User: The target is a TetR transcriptional regulator from Ligilactobacillus: MDEQKNKDRIMQVAIELFQEKGPKFTMDELASALKMSKKTLYVYFTDKEDLFHHAVDHIFDSITDAKSKIITDETIELRERIIETLQVLPSQYRHVDFRQLYMLKDKYPRVYEHLSKRLESNWETTIELLEKGQREHVLRDFSIPVFKTIYESTLEHFFERDVLKANHISYPDALREVVEIIMNGISE

The starting design is a 63-residue minibinder: SNMSLAGQFAFLIAVVLGLLANWLKDRANDIRDDGGDEDEAEELEEDAEEMEKMAENFLELAQ

Co-folded model of the target and the binder:
Amino acid sequence: MDEQKNKDRIMQVAIELFQEKGPKFTMDELASALKMSKKTLYVYFTDKEDLFHHAVDHIFDSITDAKSKIITDETIELRERIIETLQVLPSQYRHVDFRQLYMLKDKYPRVYEHLSKRLESNWETTIELLEKGQREHVLRDFSIPVFKTIYESTLEHFFERDVLKANHISYPDALREVVEIIMNGISE
Amino acid sequence: SNMSLAGQFAFLIAVVLGLLANWLKDRANDIRDDGGDEDEAEELEEDAEEMEKMAENFLELAQ
């Protein structure tokens, strides 16, 4: 418990240091900002896979928390909760060109697998919300697997083909338009 | 603070990759300081440089 809390603090300070100095901060600078020795810092991260595993979880836990706040906010109508949740889910994680991650897949396959697993598991709560929308007749009947395929394929193509840059469309604007198009098609 | 959610995600990935790159560089230096295998140290540094390039690419996407 104390060990997990310290890992979270280390990640938070690393994020702040990265914001200030970019990717070339040193482990000595991180240790200094945390007010711990470098030896003490390494006790929390015994190998690189453990460090990466925790960092991936830190990112996805924060996003899961943000999504949970939307899903549970009863001041927002269910249709709007679905719209907001879709804009938090995989589109944000899939905007990245997978070819930039090929080195990670090749040299650090367990880290890549964990990242991929966290990306896929993030759909489960969104699927539950879509099913709730169908049960409450906010959404019409439609195939959720077909919906997921359309959504993921569209966003993947945005990053593979650079279509957004070519047309001067920001990724957030494109995502909003995709969600609007789909939601108009599936709403009751 | 003014970054989009997509930009925040790309930024956080860049942080993770940068942290790993710096960890690998530190390990390479420790190997050399202890008189260890130079080929191992060079491999870690090459991995760190590739990781740093990936971090820079994600940082550009965060804009």
């Amino acid at each position: 418990m104390d060990e997990q809390k310290n890992k979270d603090r280390i990640m938070q300070v690393a994020i702040e240091l990265f914001q200030e100095k970019g990717p070339k901060f040193t482990m000595d600078e991180l240790a200094s900002a945390l007010k711990m020795s470098k030896k003490t810092l390494y006790v929390y991260f015994t190998d690189k896979e453990d460090l990466f595993h925790h960092a991936v979880d830190h990112i996805f836990d924060s996003i899961t928390d943000a999504k949970s706040k939307i899903i549970t906010d009863e001041t927002i109508e269910l249709r709007e909760r679905i719209i907001e949740t879709l804009q938090v889910l995989p589109s944000q994680y899939r905007h990245v060109d997978f070819r930039q991650l090929y080195m990670l897949k090749d040299k650090y396959p367990r880290v890549y697998e964990h990242l991929s697993k966290r990306l896929e598991s993030n759909w489960e709560t969104t699927i539950e919300l879509l099913e709730k929308g169908q049960r409450e007749h906010v959404l019409r009947d439609f195939s959720i697997p077909v919906f997921k395929t359309i959504y993921e394929s569209t966003l993947e193509h945005f990053f593979e083909r650079d279509v957004l840059k070519a047309n001067h469309i920001s990724y957030p604007d494109a995502l909003r338009e995709v969600v609007e198009i789909i939601m108009n098609g599936i709403s009751e | 603070s003014n970054m989009s959610l997509a930009g925040q995600f790309a930024f956080l990935i860049a942080v993770v990759l940068g942290l790993l790159a710096n960890w690998l560089k530190d390990r390479a230096n420790d190997i050399r300081d202890d008189g260890g295998d130079e080929d191992e140290a060079e491999e870690l540094e090459e991995d760190a440089e590739e990781m740093e390039k990936m971090a820079e690419n994600f940082l550009e996407l965060a804009q």

Where does it sit?

Model: Its two helices lie against a largely helical site, where hydrophobic target residues such as Phe18, Phe52 and Ile59 are bordered by lysines. All structures and outcomes here come from prediction, with nothing measured.

User: Each mutant is compared with the incumbent, the best binder so far. The first has methionine in place of Phe11, which touches target Phe18 and Gln19, and valine in place of Arg27, which has no steady partner. Gain or loss?

Model: A predicted loss. No reliable pose emerges, so contacts cannot explain it, and neither mutation can be blamed alone.

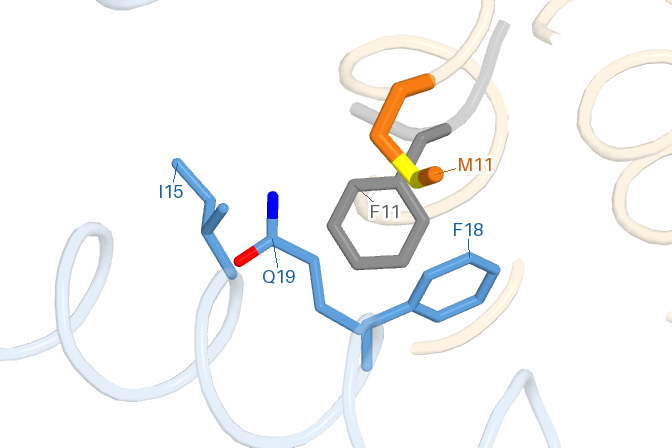
Methionine (orange) in place of binder Phe11 (gray), with target Ile15, Phe18 and Gln19 in blue. Only one of the repeated predictions is pictured each time, with dashes for its possible hydrogen bonds; some don't hold up in repeat predictions, and the text doesn't count them.

User: Binder Ala14 touches target Phe18, while Asp47 meets target Met103 and forms a salt bridge with Lys107. True or false: with leucine in place of Ala14 and histidine in place of Asp47, binding falls below the incumbent's.

Model: True, it is predicted to bind less well. Its placement is uncertain; crowding or a lost charge pair could be responsible.

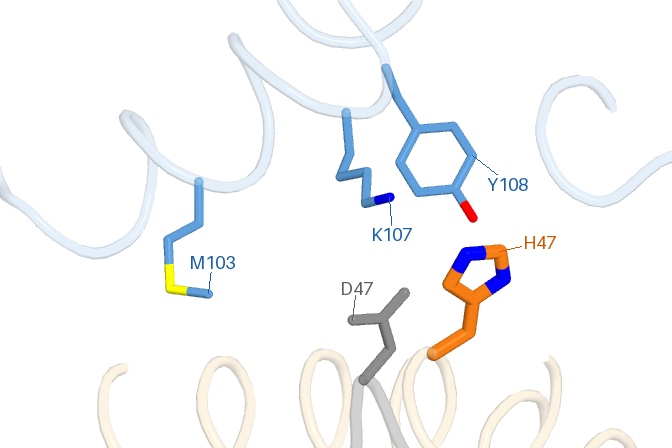
Histidine in place of Asp47, with target Met103, Lys107 and Tyr108.

User: Phe9 contacts target Ile59, Phe60, Ile63 and Tyr93; Val15 contacts target Ile15 and Phe18. True or false: methionine in place of Phe9 plus tryptophan in place of Val15 strengthens binding.

Model: False; modelled binding is essentially unchanged, so the incumbent stays. Trp15 reaches further, to target Met11, Ala55 and His58, and hydrogen-bonds to the target's Ala14 backbone, while Met9 loses target Ile59 and Phe60. The effects may cancel, or both be small.

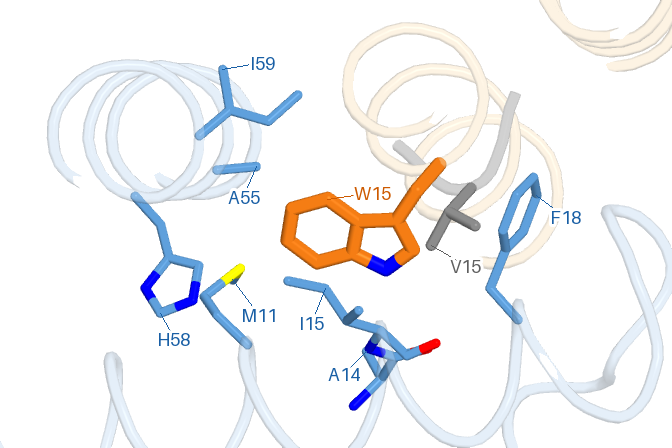
Tryptophan in place of Val15, with target Met11, Ala14, Phe18 and His58.

User: Is isoleucine in place of Leu5, which rests on target Val88, a gain or a loss?

Model: Seemingly neither; the prediction is a wash, and Leu5 stays. Ile5 keeps target Val88 and adds Gln87, so these similar side chains probably do similar work.

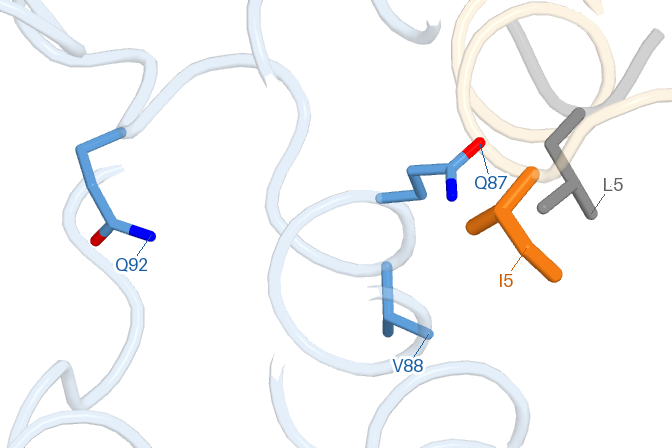
Isoleucine in place of Leu5, with target Gln87 and Val88.

User: Ala10 has no steady contact, and Met51 touches target Met103 and Tyr108. True or false: with leucine in place of each, the binder falls behind the incumbent.

Model: False; it is predicted to bind better, and both mutations carry forward. Leu10 reaches target Phe159 and Tyr171, while Leu51 keeps only Met103. New hydrophobic burial at position 10 is a plausible reason, though the pair is not separated.

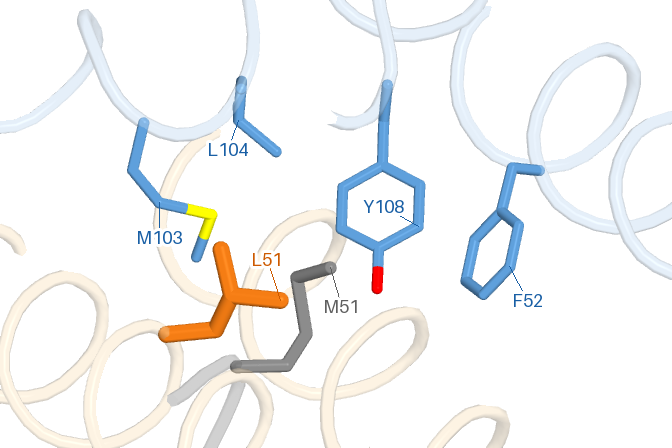
Leucine in place of Met51, with target Met103 and Tyr108.

User: Val15 lies against target Ile15 and Phe18, and Leu51 against target Met103. True or false: lysine in place of Val15 with alanine in place of Leu51 strengthens binding.

Model: False; computed binding gets far weaker, with no dependable pose. Burying a charge among hydrophobic residues is probably costly, and trimming Leu51 may contribute.

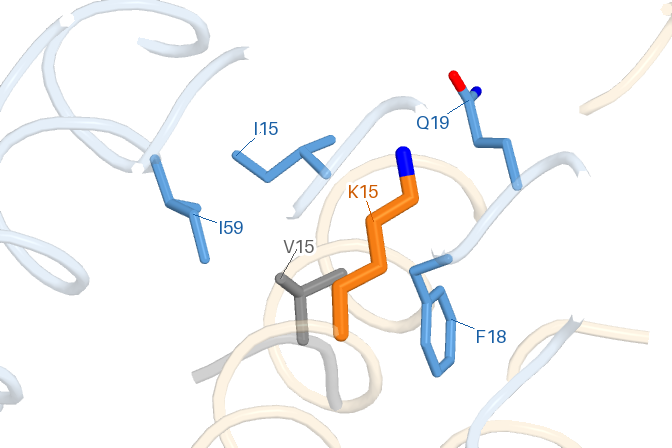
Lysine in place of Val15, with target Ile15, Phe18 and Ile59.

User: Gly18 grazes target Phe18 and Pro23, and Glu60 grazes target Lys165. Is tryptophan in place of Gly18 with tyrosine in place of Glu60 a gain or a loss?

Model: A loss, as modelled. Trp18 covers target Phe18, Pro23 and Phe25, and Tyr60 meets target Lys165. Trp18 also hydrogen-bonds to the Pro23 backbone, but binder Asn22 loses its own bond there, suggesting that the bulk displaces useful neighbours.

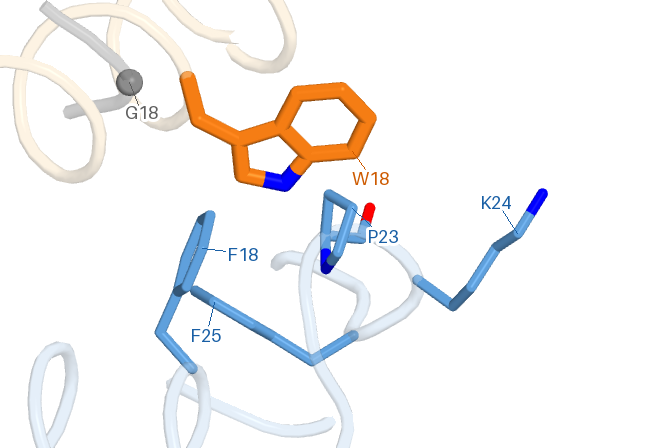
Tryptophan in place of Gly18, with target Phe18, Pro23 and Phe25.

User: Leu61 touches target Phe159 and Tyr171. True or false: with proline in place of Leu61, the binder no longer binds as well as the incumbent.

Model: True, predicted binding is far weaker. Pro61 holds no lasting contact, and because proline lacks a backbone amide hydrogen, it may also fray the second helix's end.

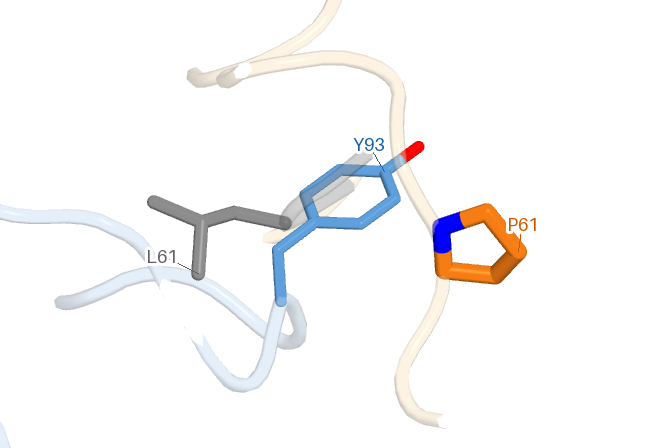
Proline in place of Leu61, with target Tyr93 and the old binder laid onto the new pose.

User: True or false: phenylalanine in place of Val15, beside target Ile15 and Phe18, strengthens binding.

Model: True, predicted binding improves greatly, making this the incumbent. Phe15 keeps both partners and adds target Met11, Ala14 and Ile59. The ring seems to fill a hydrophobic pocket that valine leaves partly empty.

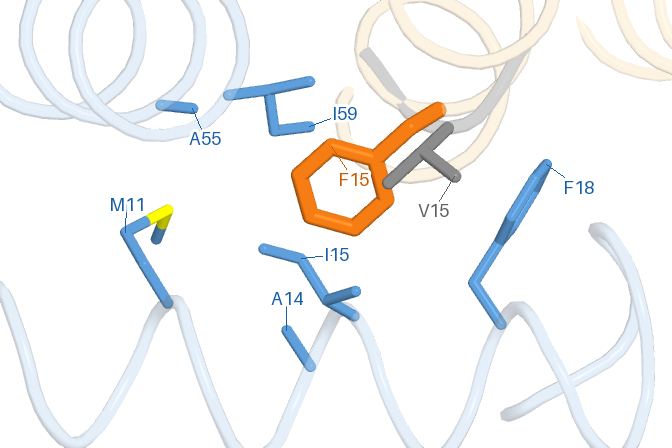
Phenylalanine in place of Val15, with target Met11, Ala14, Ile15, Phe18 and Ile59.

User: Is tyrosine in place of Phe15, in that same pocket, a gain or a loss?

Model: A large predicted loss. Tyr15 keeps most partners, exchanging target Met11 for Ala55, but shows no hydrogen bond. Its hydroxyl probably gives up water without compensation, whereas the earlier tryptophan finds a backbone partner.

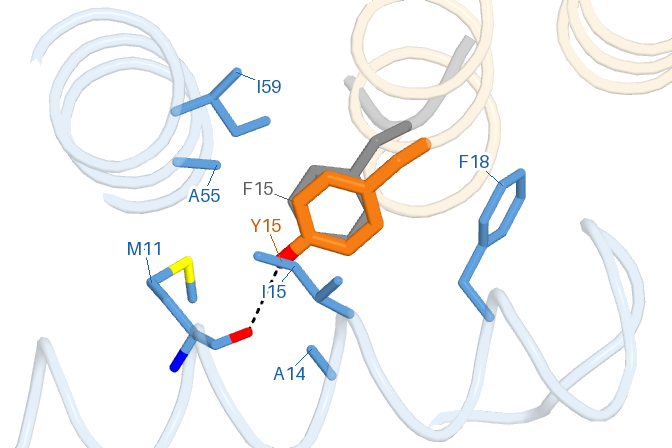
Tyrosine in place of Phe15, with target Met11, Phe18 and Ala55.

User: Phe9 now contacts target Phe60, Ile63, Leu89 and Leu119. True or false: with methionine in place of Phe9 alone, binding drops below the incumbent's.

Model: False; it is expected to bind about as well, and Phe9 stays. Met9 retains all but target Phe60, so a flexible hydrophobic chain apparently suffices.

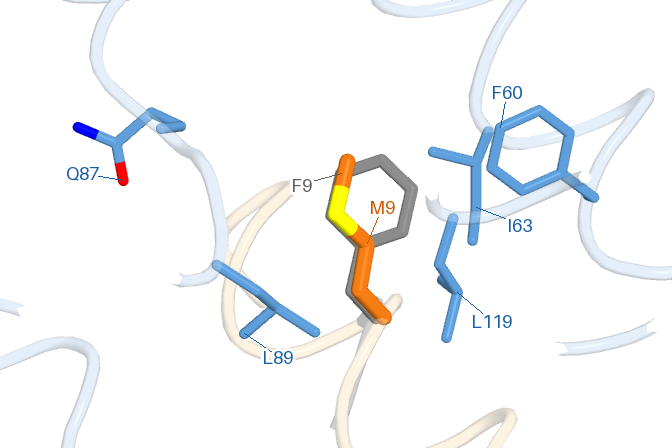
Methionine in place of Phe9, with target Phe60, Ile63, Leu89 and Leu119.

User: True or false: tyrosine in place of Val16, which sits against target Val56, strengthens binding.

Model: False; modelled binding gets much weaker. Tyr16 leaves Val56 for target Met11, Ala55, His58 and Ile59, even hydrogen-bonding to His58. Yet binder Ala6, Gln8 and Phe11 lose contacts, suggesting that the ring shifts the first helix.

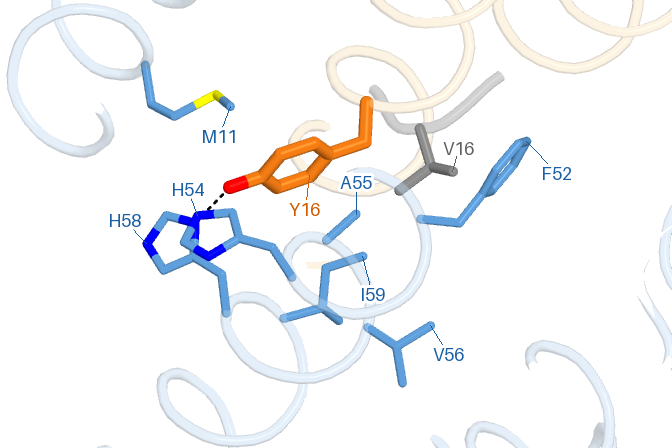
Tyrosine in place of Val16, with target Ala55, Val56 and His58.

User: Leu5 now touches target Lys67, and Leu51 target Met103. Is methionine in place of Leu5 with serine in place of Leu51 a gain or a loss?

Model: The prediction points to a loss. Met5 moves to target Ala66 and Val88, while Ser51 scarcely reaches Met103. Reduced hydrophobic cover there may matter, but either mutation could be responsible.

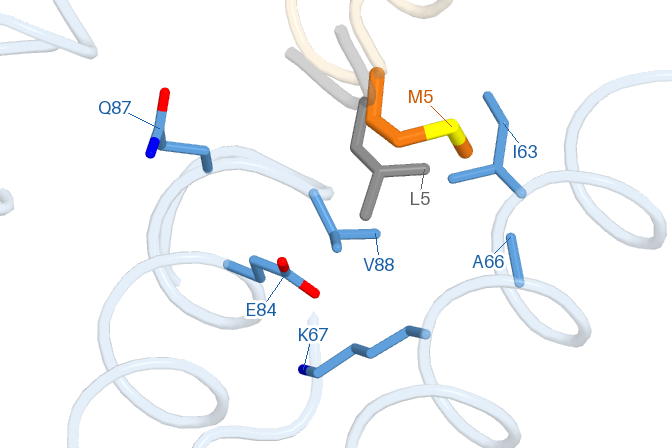
Methionine in place of Leu5, with target Ala66, Lys67 and Val88.

User: Phe58 leans on target Leu101. True or false: with leucine in place of Phe58, the binder falls short of the incumbent.

Model: True, it is computed to bind less well. Leu58 only brushes target Gln100, and probably lacks the reach to cover Leu101.

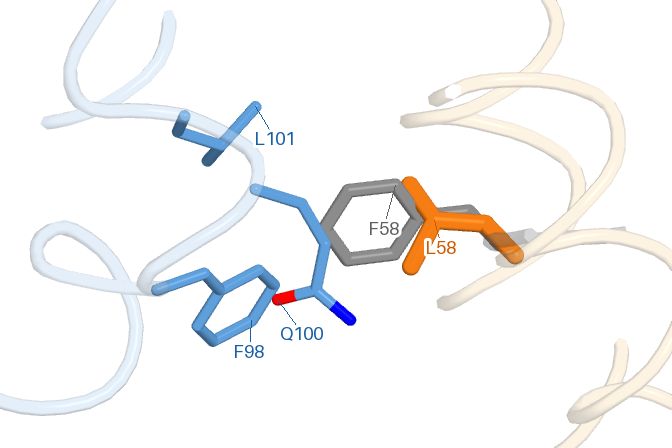
Leucine in place of Phe58, with target Gln100 and Leu101.

User: Leu12 contacts target Val56, Ile59, Phe60 and Leu115. True or false: alanine in place of Leu12 strengthens binding.

Model: True, predicted binding improves, and this becomes the incumbent. Ala12 keeps only target Ile59 and Phe60, while binder Phe11 now reaches Ile59 too. A smaller side chain may let the helix settle more comfortably.

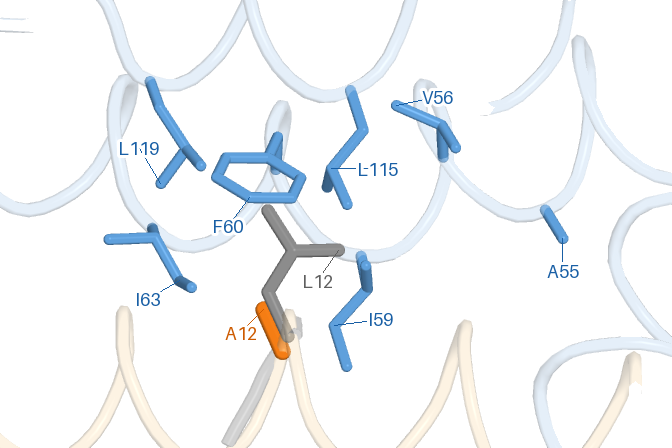
Alanine in place of Leu12, with target Val56, Ile59, Phe60 and Leu115.

User: Is tryptophan in place of Leu20, which meets target Phe52 and Tyr108, a gain or a loss?

Model: A modelled loss. Trp20 adds target Glu49 and Val111, but binder Ile13 loses target Leu115, and binder Asp47 loses target Met103. The larger ring may prop the surfaces apart.

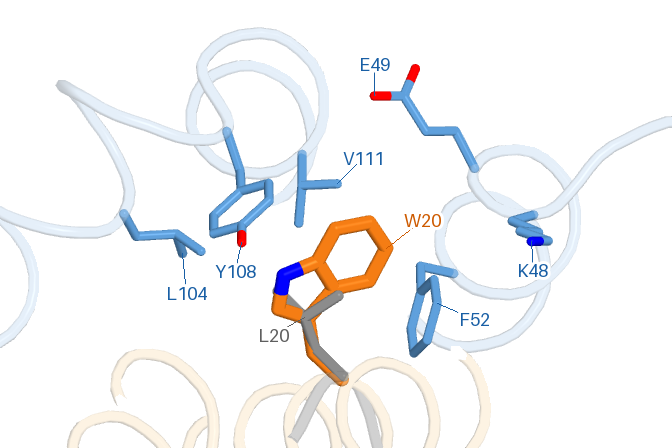
Tryptophan in place of Leu20, with target Glu49, Phe52, Tyr108 and Val111.

User: Leu19 touches target Met11, Phe25 and Phe52. True or false: with phenylalanine in place of Leu19, binding is weaker than the incumbent's.

Model: False; predicted binding is about equal, so Leu19 stays. Phe19 adds partners including target Met27, Leu30 and Ala55, while binder Leu61 loses target Phe159. The contacts do not clearly explain the tie.

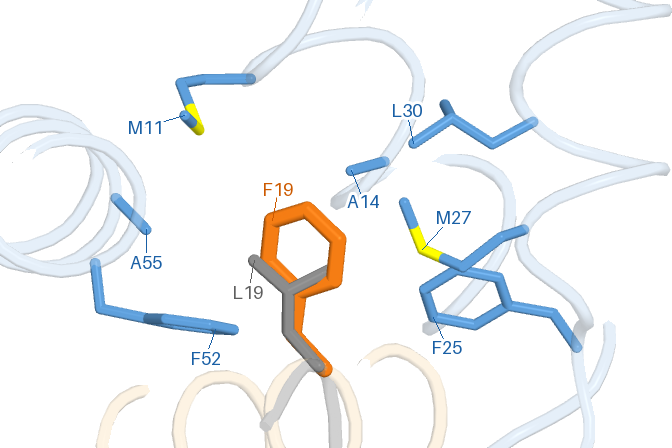
Phenylalanine in place of Leu19, with target Met11, Phe25, Met27 and Phe52.

User: Which design comes out best overall?

Model: The one carrying Leu10, Ala12, Phe15 and Leu51, which has a confidently modelled interface and is predicted to bind far better than the start: SNMSLAGQFLFAIAFVLGLLANWLKDRANDIRDDGGDEDEAEELEEDAEELEKMAENFLELAQ

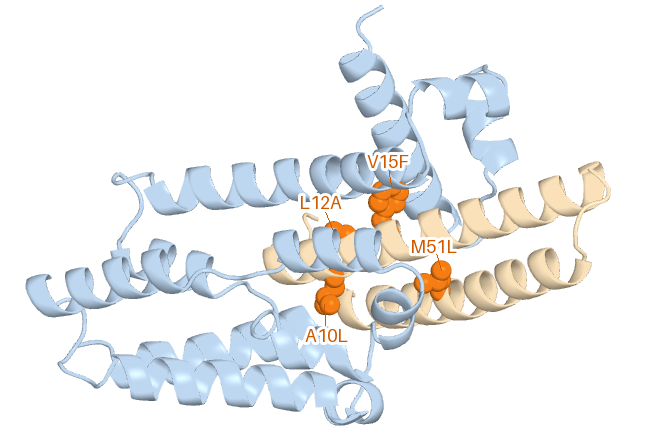
The final complex, with the target pale blue, the binder pale orange and side chains that differ from the start as orange spheres.

User: What does this target want from a binder?

Model: The predictions favor a hydrophobic first helix with carefully matched sizes. Phenylalanine at binder position 15 brings the largest gain, against target Ala14, Ile15, Phe18 and Ile59. Nearby, alanine is preferred to leucine at 12, valine to tyrosine at 16, and leucine to tryptophan at 20. Position 9 accepts phenylalanine or methionine, and 19 leucine or phenylalanine. Leucines at 10 and 51 are favored as a pair, and on the second helix Phe58 covers target Leu101.

Polar contacts border this core in the model, though none is varied alone: binder Asn22 bonds to the target backbone, while Asp26 and Asp47 pair with target Lys38 and Lys107.

The predictions argue against a hydroxyl, and probably a charge, at binder position 15, proline at 61, and large rings that add contacts of their own while costing their neighbours theirs.